The binder covers a patch of β-sheet and neighboring loops on a PaaI family thioesterase from Sphingomonadales, where exposed hydrophobic side chains lie among charged ones. All structures and outcomes here are model predictions, not experimental measurements.

Target: MADDTQLLERMRAKKAPTTALLGMELEAVDQAAGTTRYRMLATPQFCNPMGNLQGGIITTALDDAAATAVIVKAGRRVGVPTIEFKVSFFGPARLGGTYFFSGRVLKLGRTISFAEADMTDETGKLLARLTTSCVIMELEGPGLFAGADGKMEPQ

Starting minibinder: SDDADFTFEQKQQLLRAFRNMAQQIKNNPEFAKMYEVLKELAAILQKTVAAGPEAQLNEAQKARFRELLALFKKYMEEAARKYMDQ

Co-folded model of the target and the binder:
Amino acid sequence: MADDTQLLERMRAKKAPTTALLGMELEAVDQAAGTTRYRMLATPQFCNPMGNLQGGIITTALDDAAATAVIVKAGRRVGVPTIEFKVSFFGPARLGGTYFFSGRVLKLGRTISFAEADMTDETGKLLARLTTSCVIMELEGPGLFAGADGKMEPQ
Amino acid sequence: SDDADFTFEQKQQLLRAFRNMAQQIKNNPEFAKMYEVLKELAAILQKTVAAGPEAQLNEAQKARFRELLALFKKYMEEAARKYMDQ
């Protein structure tokens, strides 16, 4: 959509605290499809002693990508408190590698939304997948969609 | 999107989630009302899931399910807003 470019610009300028902490860079959004794509470099502070990106860090990045996809598809200021998520791991993510976290909405309900996120490497190999459900909470005030500061919802 | 139009996989996912949440707060009086809501939500979903992938809630079950979801959402929103106000 034409508005996707403006939304992407705003989101890149006003990162959520966890997105900023992890060094995740938002590359694309699709508001109609309800998708997000992030890029992340595996730096030493996020790796275990064996030189692999920590599973908890991967989980946080997956959750951010999925939750943000729900917000993007909703197209208004909402909080998305997690009901529950599950993460499956299929391969390691090595220190120094570049990884991608792609979120997608499966259903945006009035009360509950379902979403997924995939972690892939530069060749497109699937390394981890998150499935999640969340409540949709209407928030007052300006948000990313009204040019606000982009204050993110508690997760 | 109607809150009662979940796919079979979505019903199974919610059933597991509500059961897990209920187990975590089972004996905590602070969450007694939430616990009862979660149990009833899970019971409705369990009956539908047990009836198979094509089973649908009847109108009475749908009405009760929507009512319980509204209560669940209310409790989740109250918790989330309390966090934001700190």

Initially, the binder's N-terminal loop lay against target R110 and T111, helix 1 covered target I112 and F114, and helix 3 ran past target V135 and M137.

## Trial 1

Predicted engagement of the target by the S1→N + L14→N + A80→M variant waned sharply against the start. No reliable pose emerged. In helix 1, L14 had rested on target I112 and F114, so a polar amide plausibly suited that greasy spot poorly, though no swap was isolated.

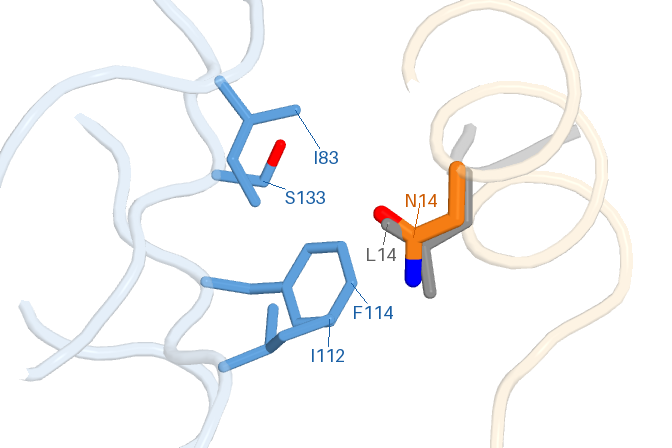
L14→N near target I112 and F114, with the old side chain gray, the new one orange and target residues blue. The close-ups each come from a single predicted structure, whose polar contacts are dashed; the description keeps to bonds found in a majority of the models.

## Trial 2

If tested, F6→H + Q13→F + R81→K should come out far behind the running best, still the start. Binder F6 and Q13 had touched target F114, while binder R81 hydrogen-bonded to the backbone of target E138. The variant could not be placed with confidence, leaving the cause open.

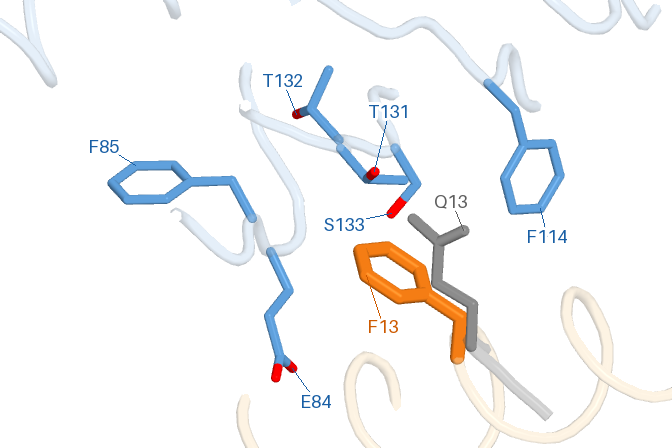
Q13→F near target E84, F114 and T132.

## Trial 3

Put simply, F6→L + A17→G + A80→Y made the binder stick more tightly in the prediction. L6 stayed on target F114, G17 kept a backbone hydrogen bond to target E84, and Y80 reached target P81 as well as M137. Binder F18 and M21 settled onto target I83, perhaps because glycine let helix 1 sit closer. All three swaps were carried forward.

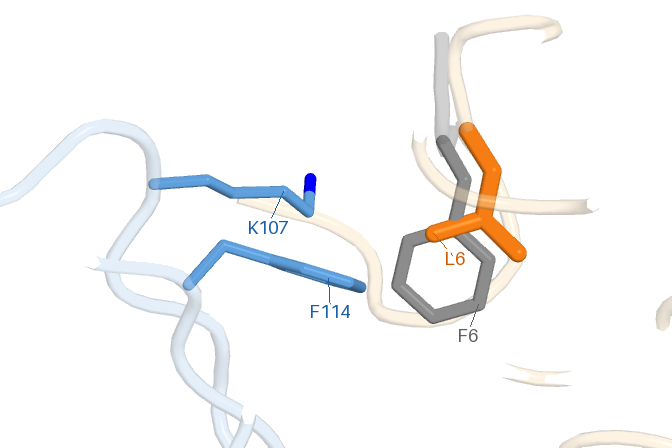
F6→L beside target K107 and F114.

## Trial 4

Modelled engagement fell steeply with Q13→W + F72→W + Y80→F. W13 reached target L106 and T131 but lost glutamine's hydrogen bond to the target T132 backbone. W72 kept the same partners, and F80 traded target P81 for L139. The bulky tryptophans may have fitted this sheet poorly.

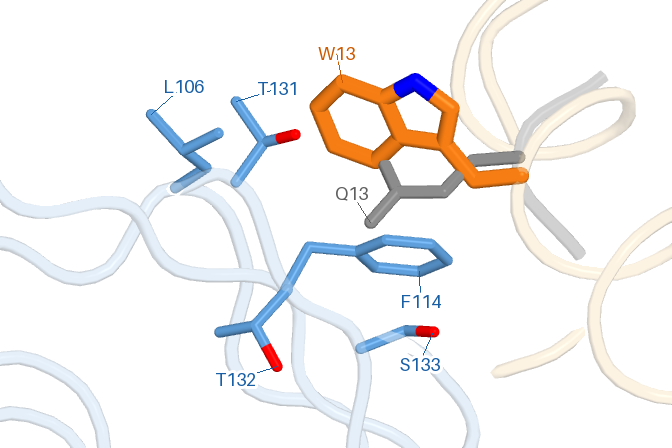
Q13→W among target L106, F114, T131 and T132.

## Trial 5

D5→S + Y80→L + D85→G was predicted to finish ahead of the running best, and replaced it. S5 preserved a backbone hydrogen bond to target K107, L80 kept target M137 while releasing P81, and binder position 85 remained without a lasting contact. These contacts do not explain the gain.

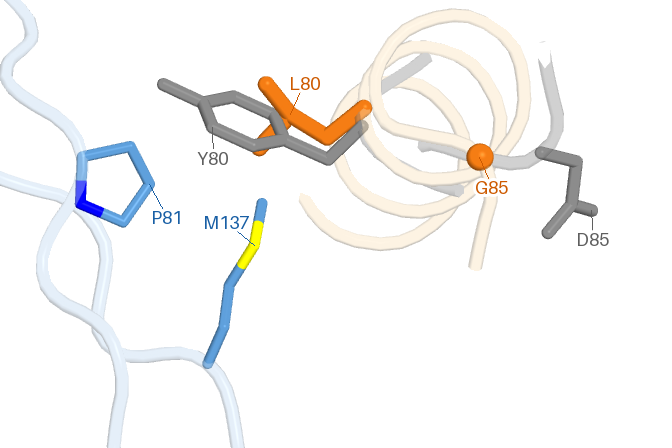
Y80→L and D85→G, with target P81 and M137.

## Trial 6

S5→D + F72→L + E77→Y tightened predicted binding and became the running best. In helix 3, Y77 still lay against target M137 and added hydrogen bonds to the backbone and side chain of target E138. Removing a negative charge near that glutamate may also have helped. L72 let go of target I83 and V135, while the restored D5 kept its backbone bond to target K107.

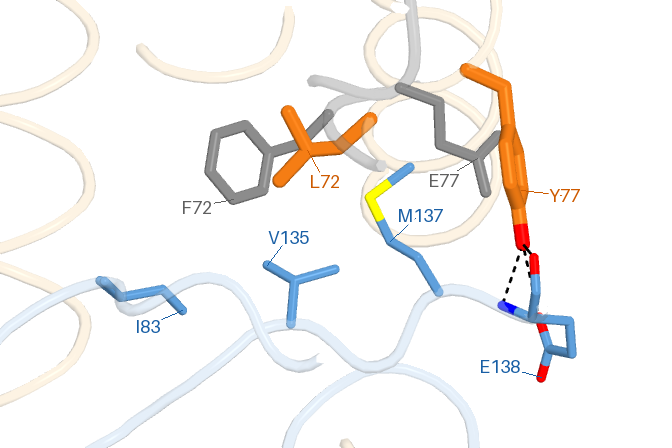
E77→Y and F72→L, with target I83, V135, M137 and E138.

## Trial 7

Computed engagement by the Q24→N + A43→E + Y77→Q variant persisted about unchanged, so the running best stayed. Binder positions 24 and 43 lay outside the interface. Q77 retained target M137 and the E138 backbone bond, suggesting that tyrosine's bond to the E138 side chain was dispensable.

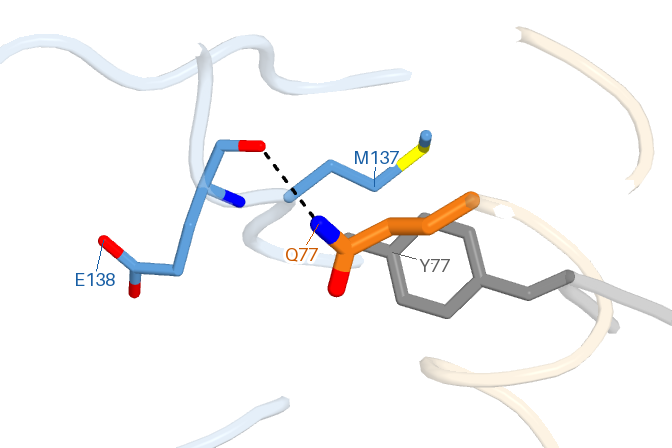
Y77→Q beside target M137 and E138.

## Trial 8

In a test, L6→R + Q10→L + L14→R should trail the running best by a wide margin. All three original residues had leaned on target F114, and the variant had no dependable pose. The arginines probably put charge where hydrophobic packing was needed, close to the target's positive K107.

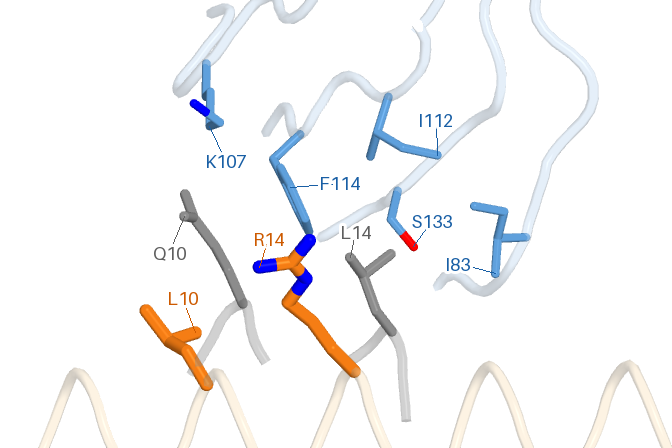
L14→R and Q10→L laid onto the earlier design's pose, near target K107, I112 and F114.

## Trial 9

Simply put, D3→E + L69→F + M76→G greatly loosened the predicted grip. D3 had hydrogen-bonded to the backbone of target R110, T111 and I112. The longer E3 did not, despite its identical charge, and binder D2 only partly filled in. G76 abandoned target P81, V135 and M137, while F69 kept leucine's partners. Either loss could account for the drop.

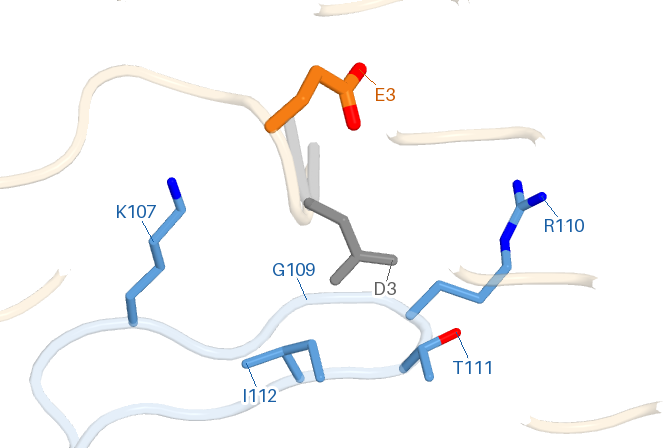
D3→E by target R110, T111 and I112.

## Trial 10

With A51→K + L57→M + Y77→Q, predicted engagement held roughly steady, and the swaps were not kept. Binder positions 51 and 57 made no lasting contact. Q77 again held target M137 and the E138 backbone, and binder L80 moved against that methionine, possibly making up for the missing ring.

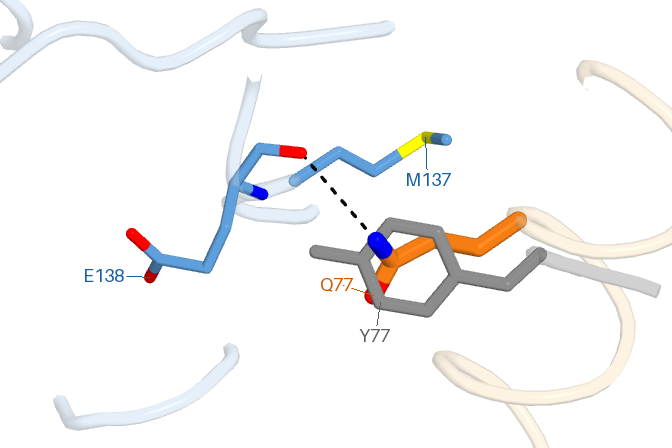
Y77→Q with target M137 and E138.

## Trial 11

D2→L + L14→P + F18→W was expected to land far behind the running best. No convincing pose formed. Proline likely disrupted helix 1 just where L14 had covered target I112 and F114. Changing D2, whose backbone bonded to target K107, or enlarging F18, which grazed target I83, may have contributed.

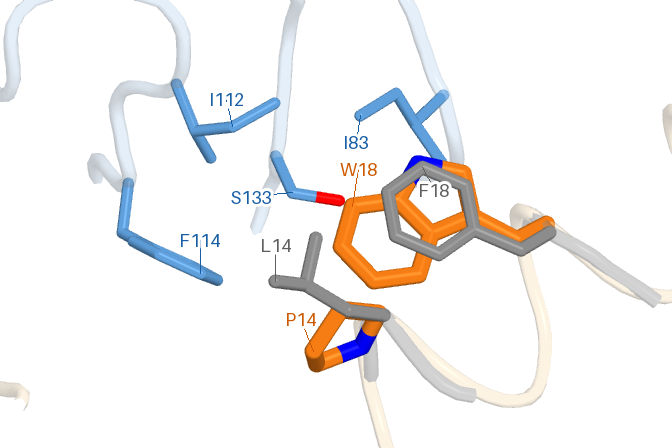
L14→P and F18→W laid onto the earlier design's pose, near target I83, I112 and F114.

## Trial 12

D5→L + L6→I + Q13→A made the modelled binder stick far less tightly. I6 shifted from target F114 to K107, and the short A13 also left F114. L5 lost the backbone bond to target K107, and binder D3 lost its bond to target R110. Together, the swaps seem to have partly uncovered the aromatic ring and unsettled the binder's loop.

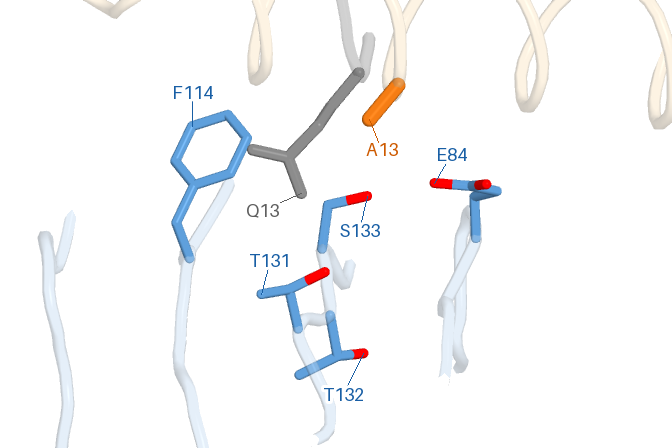
Q13→A near target E84 and F114.

## Trial 13

Predicted engagement by the Q10→E + G17→N + L69→N variant dropped markedly, and its placement was uncertain. Q10 had contacted target F114, G17 had skimmed target I83, and L69 had covered target T111 and I112. Each swap brought more polarity toward a hydrophobic side chain, a plausible shared cost.

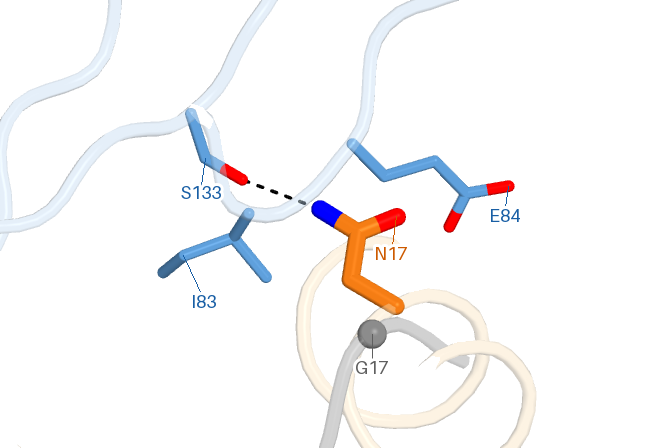
G17→N near target I83, E84 and S133.

## Trial 14

If tested, D2→E + L14→T + K73→R should fall well short of the running best. E2 kept the backbone bond to target K107, but the smaller T14 scarcely reached target I112 and F114. R73 lost lysine's salt bridge to target E138 and sat beside target R110, where like charges probably repelled.

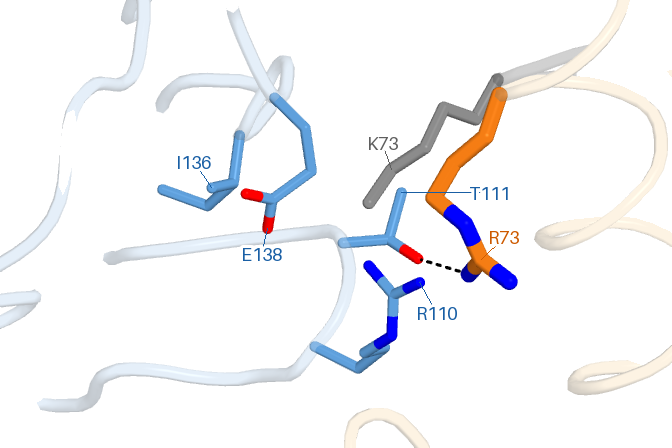
K73→R among target R110, T111, I136 and E138.

## Trial 15

In short, D5→S + L6→Y + F18→A left predicted binding much weaker. Y6 touched target K107 and F114, A18 lost a glancing contact with target I83 and I112, and binder S1 and D3 each lost hydrogen bonding. S5 kept its backbone bond and had been tolerated earlier, so suspicion falls on the other two swaps.

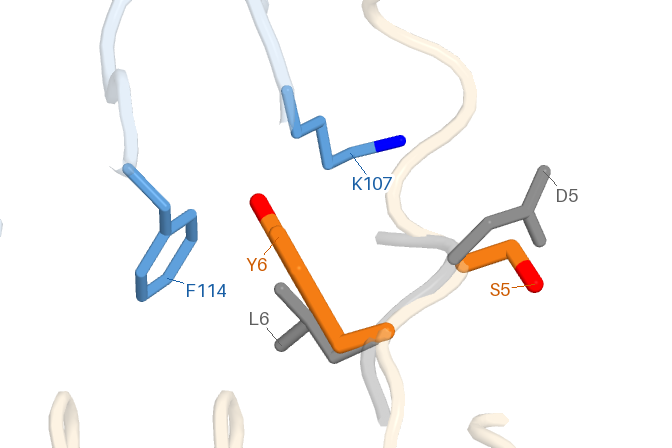
L6→Y and D5→S beside target K107 and F114.

## Trial 16

Computed engagement waned heavily with D3→K + M21→G + Y77→H. K3 lost aspartate's hold on the target loop around R110, a poor setting for another positive charge. G21 gave up a faint contact with target I83, whereas H77 retained target M137 and the E138 backbone bond. Position 3 looks the likeliest cause.

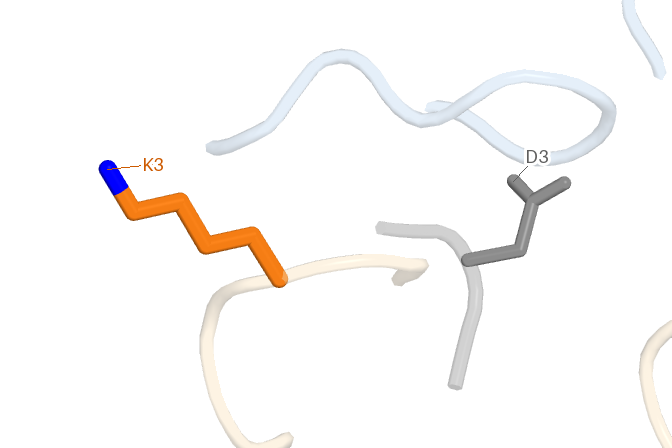
D3→K with the old binder laid onto the new pose, and no target residue near enough to draw.

## Trial 17

D3→L + L69→F + K73→R was predicted to come out far behind the running best. Leucine's side chain cannot accept hydrogen bonds, and L3 left the target loop, with binder D2 stepping in at target R110 and T111. F69 and R73 both reached target V135, but the salt bridge to target E138 disappeared. The added packing apparently could not offset the polar losses.

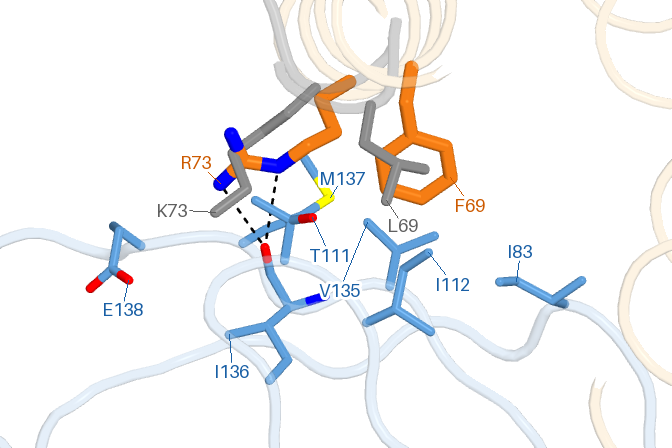
K73→R and L69→F near target T111, I112, V135 and E138.

## What this target wants

The overall best came from trial 6 and was predicted to bind far better than the start, with a confidently modelled interface. It carried F6→L + A17→G + F72→L + E77→Y + A80→L + D85→G.

Final sequence: SDDADLTFEQKQQLLRGFRNMAQQIKNNPEFAKMYEVLKELAAILQKTVAAGPEAQLNEAQKARFRELLALLKKYMYEALRKYMGQ

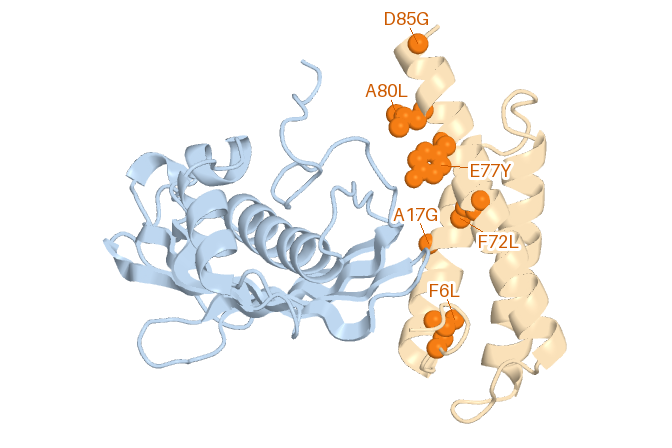
The final complex, with the target pale blue, the binder pale orange and side chains that differ from the start as orange spheres.

Because swaps came in groups, individual preferences are inferred. The predictions favor a short aspartate at binder position 3 against the backbone of target R110 to I112. They favor leucines at 6, 14 and 69, flanked by glutamines at 10 and 13, over target I112 and F114. Along helix 3, they favor lysine at 73 pairing with target E138, methionine at 76 covering target V135 and M137, and tyrosine or glutamine at 77 bonding to the target E138 backbone.

They argue against longer, positive or greasy replacements for binder D3, polar residues or proline at 14, large aromatics at 13, and arginine at 73. Positions away from the interface appear much freer to vary.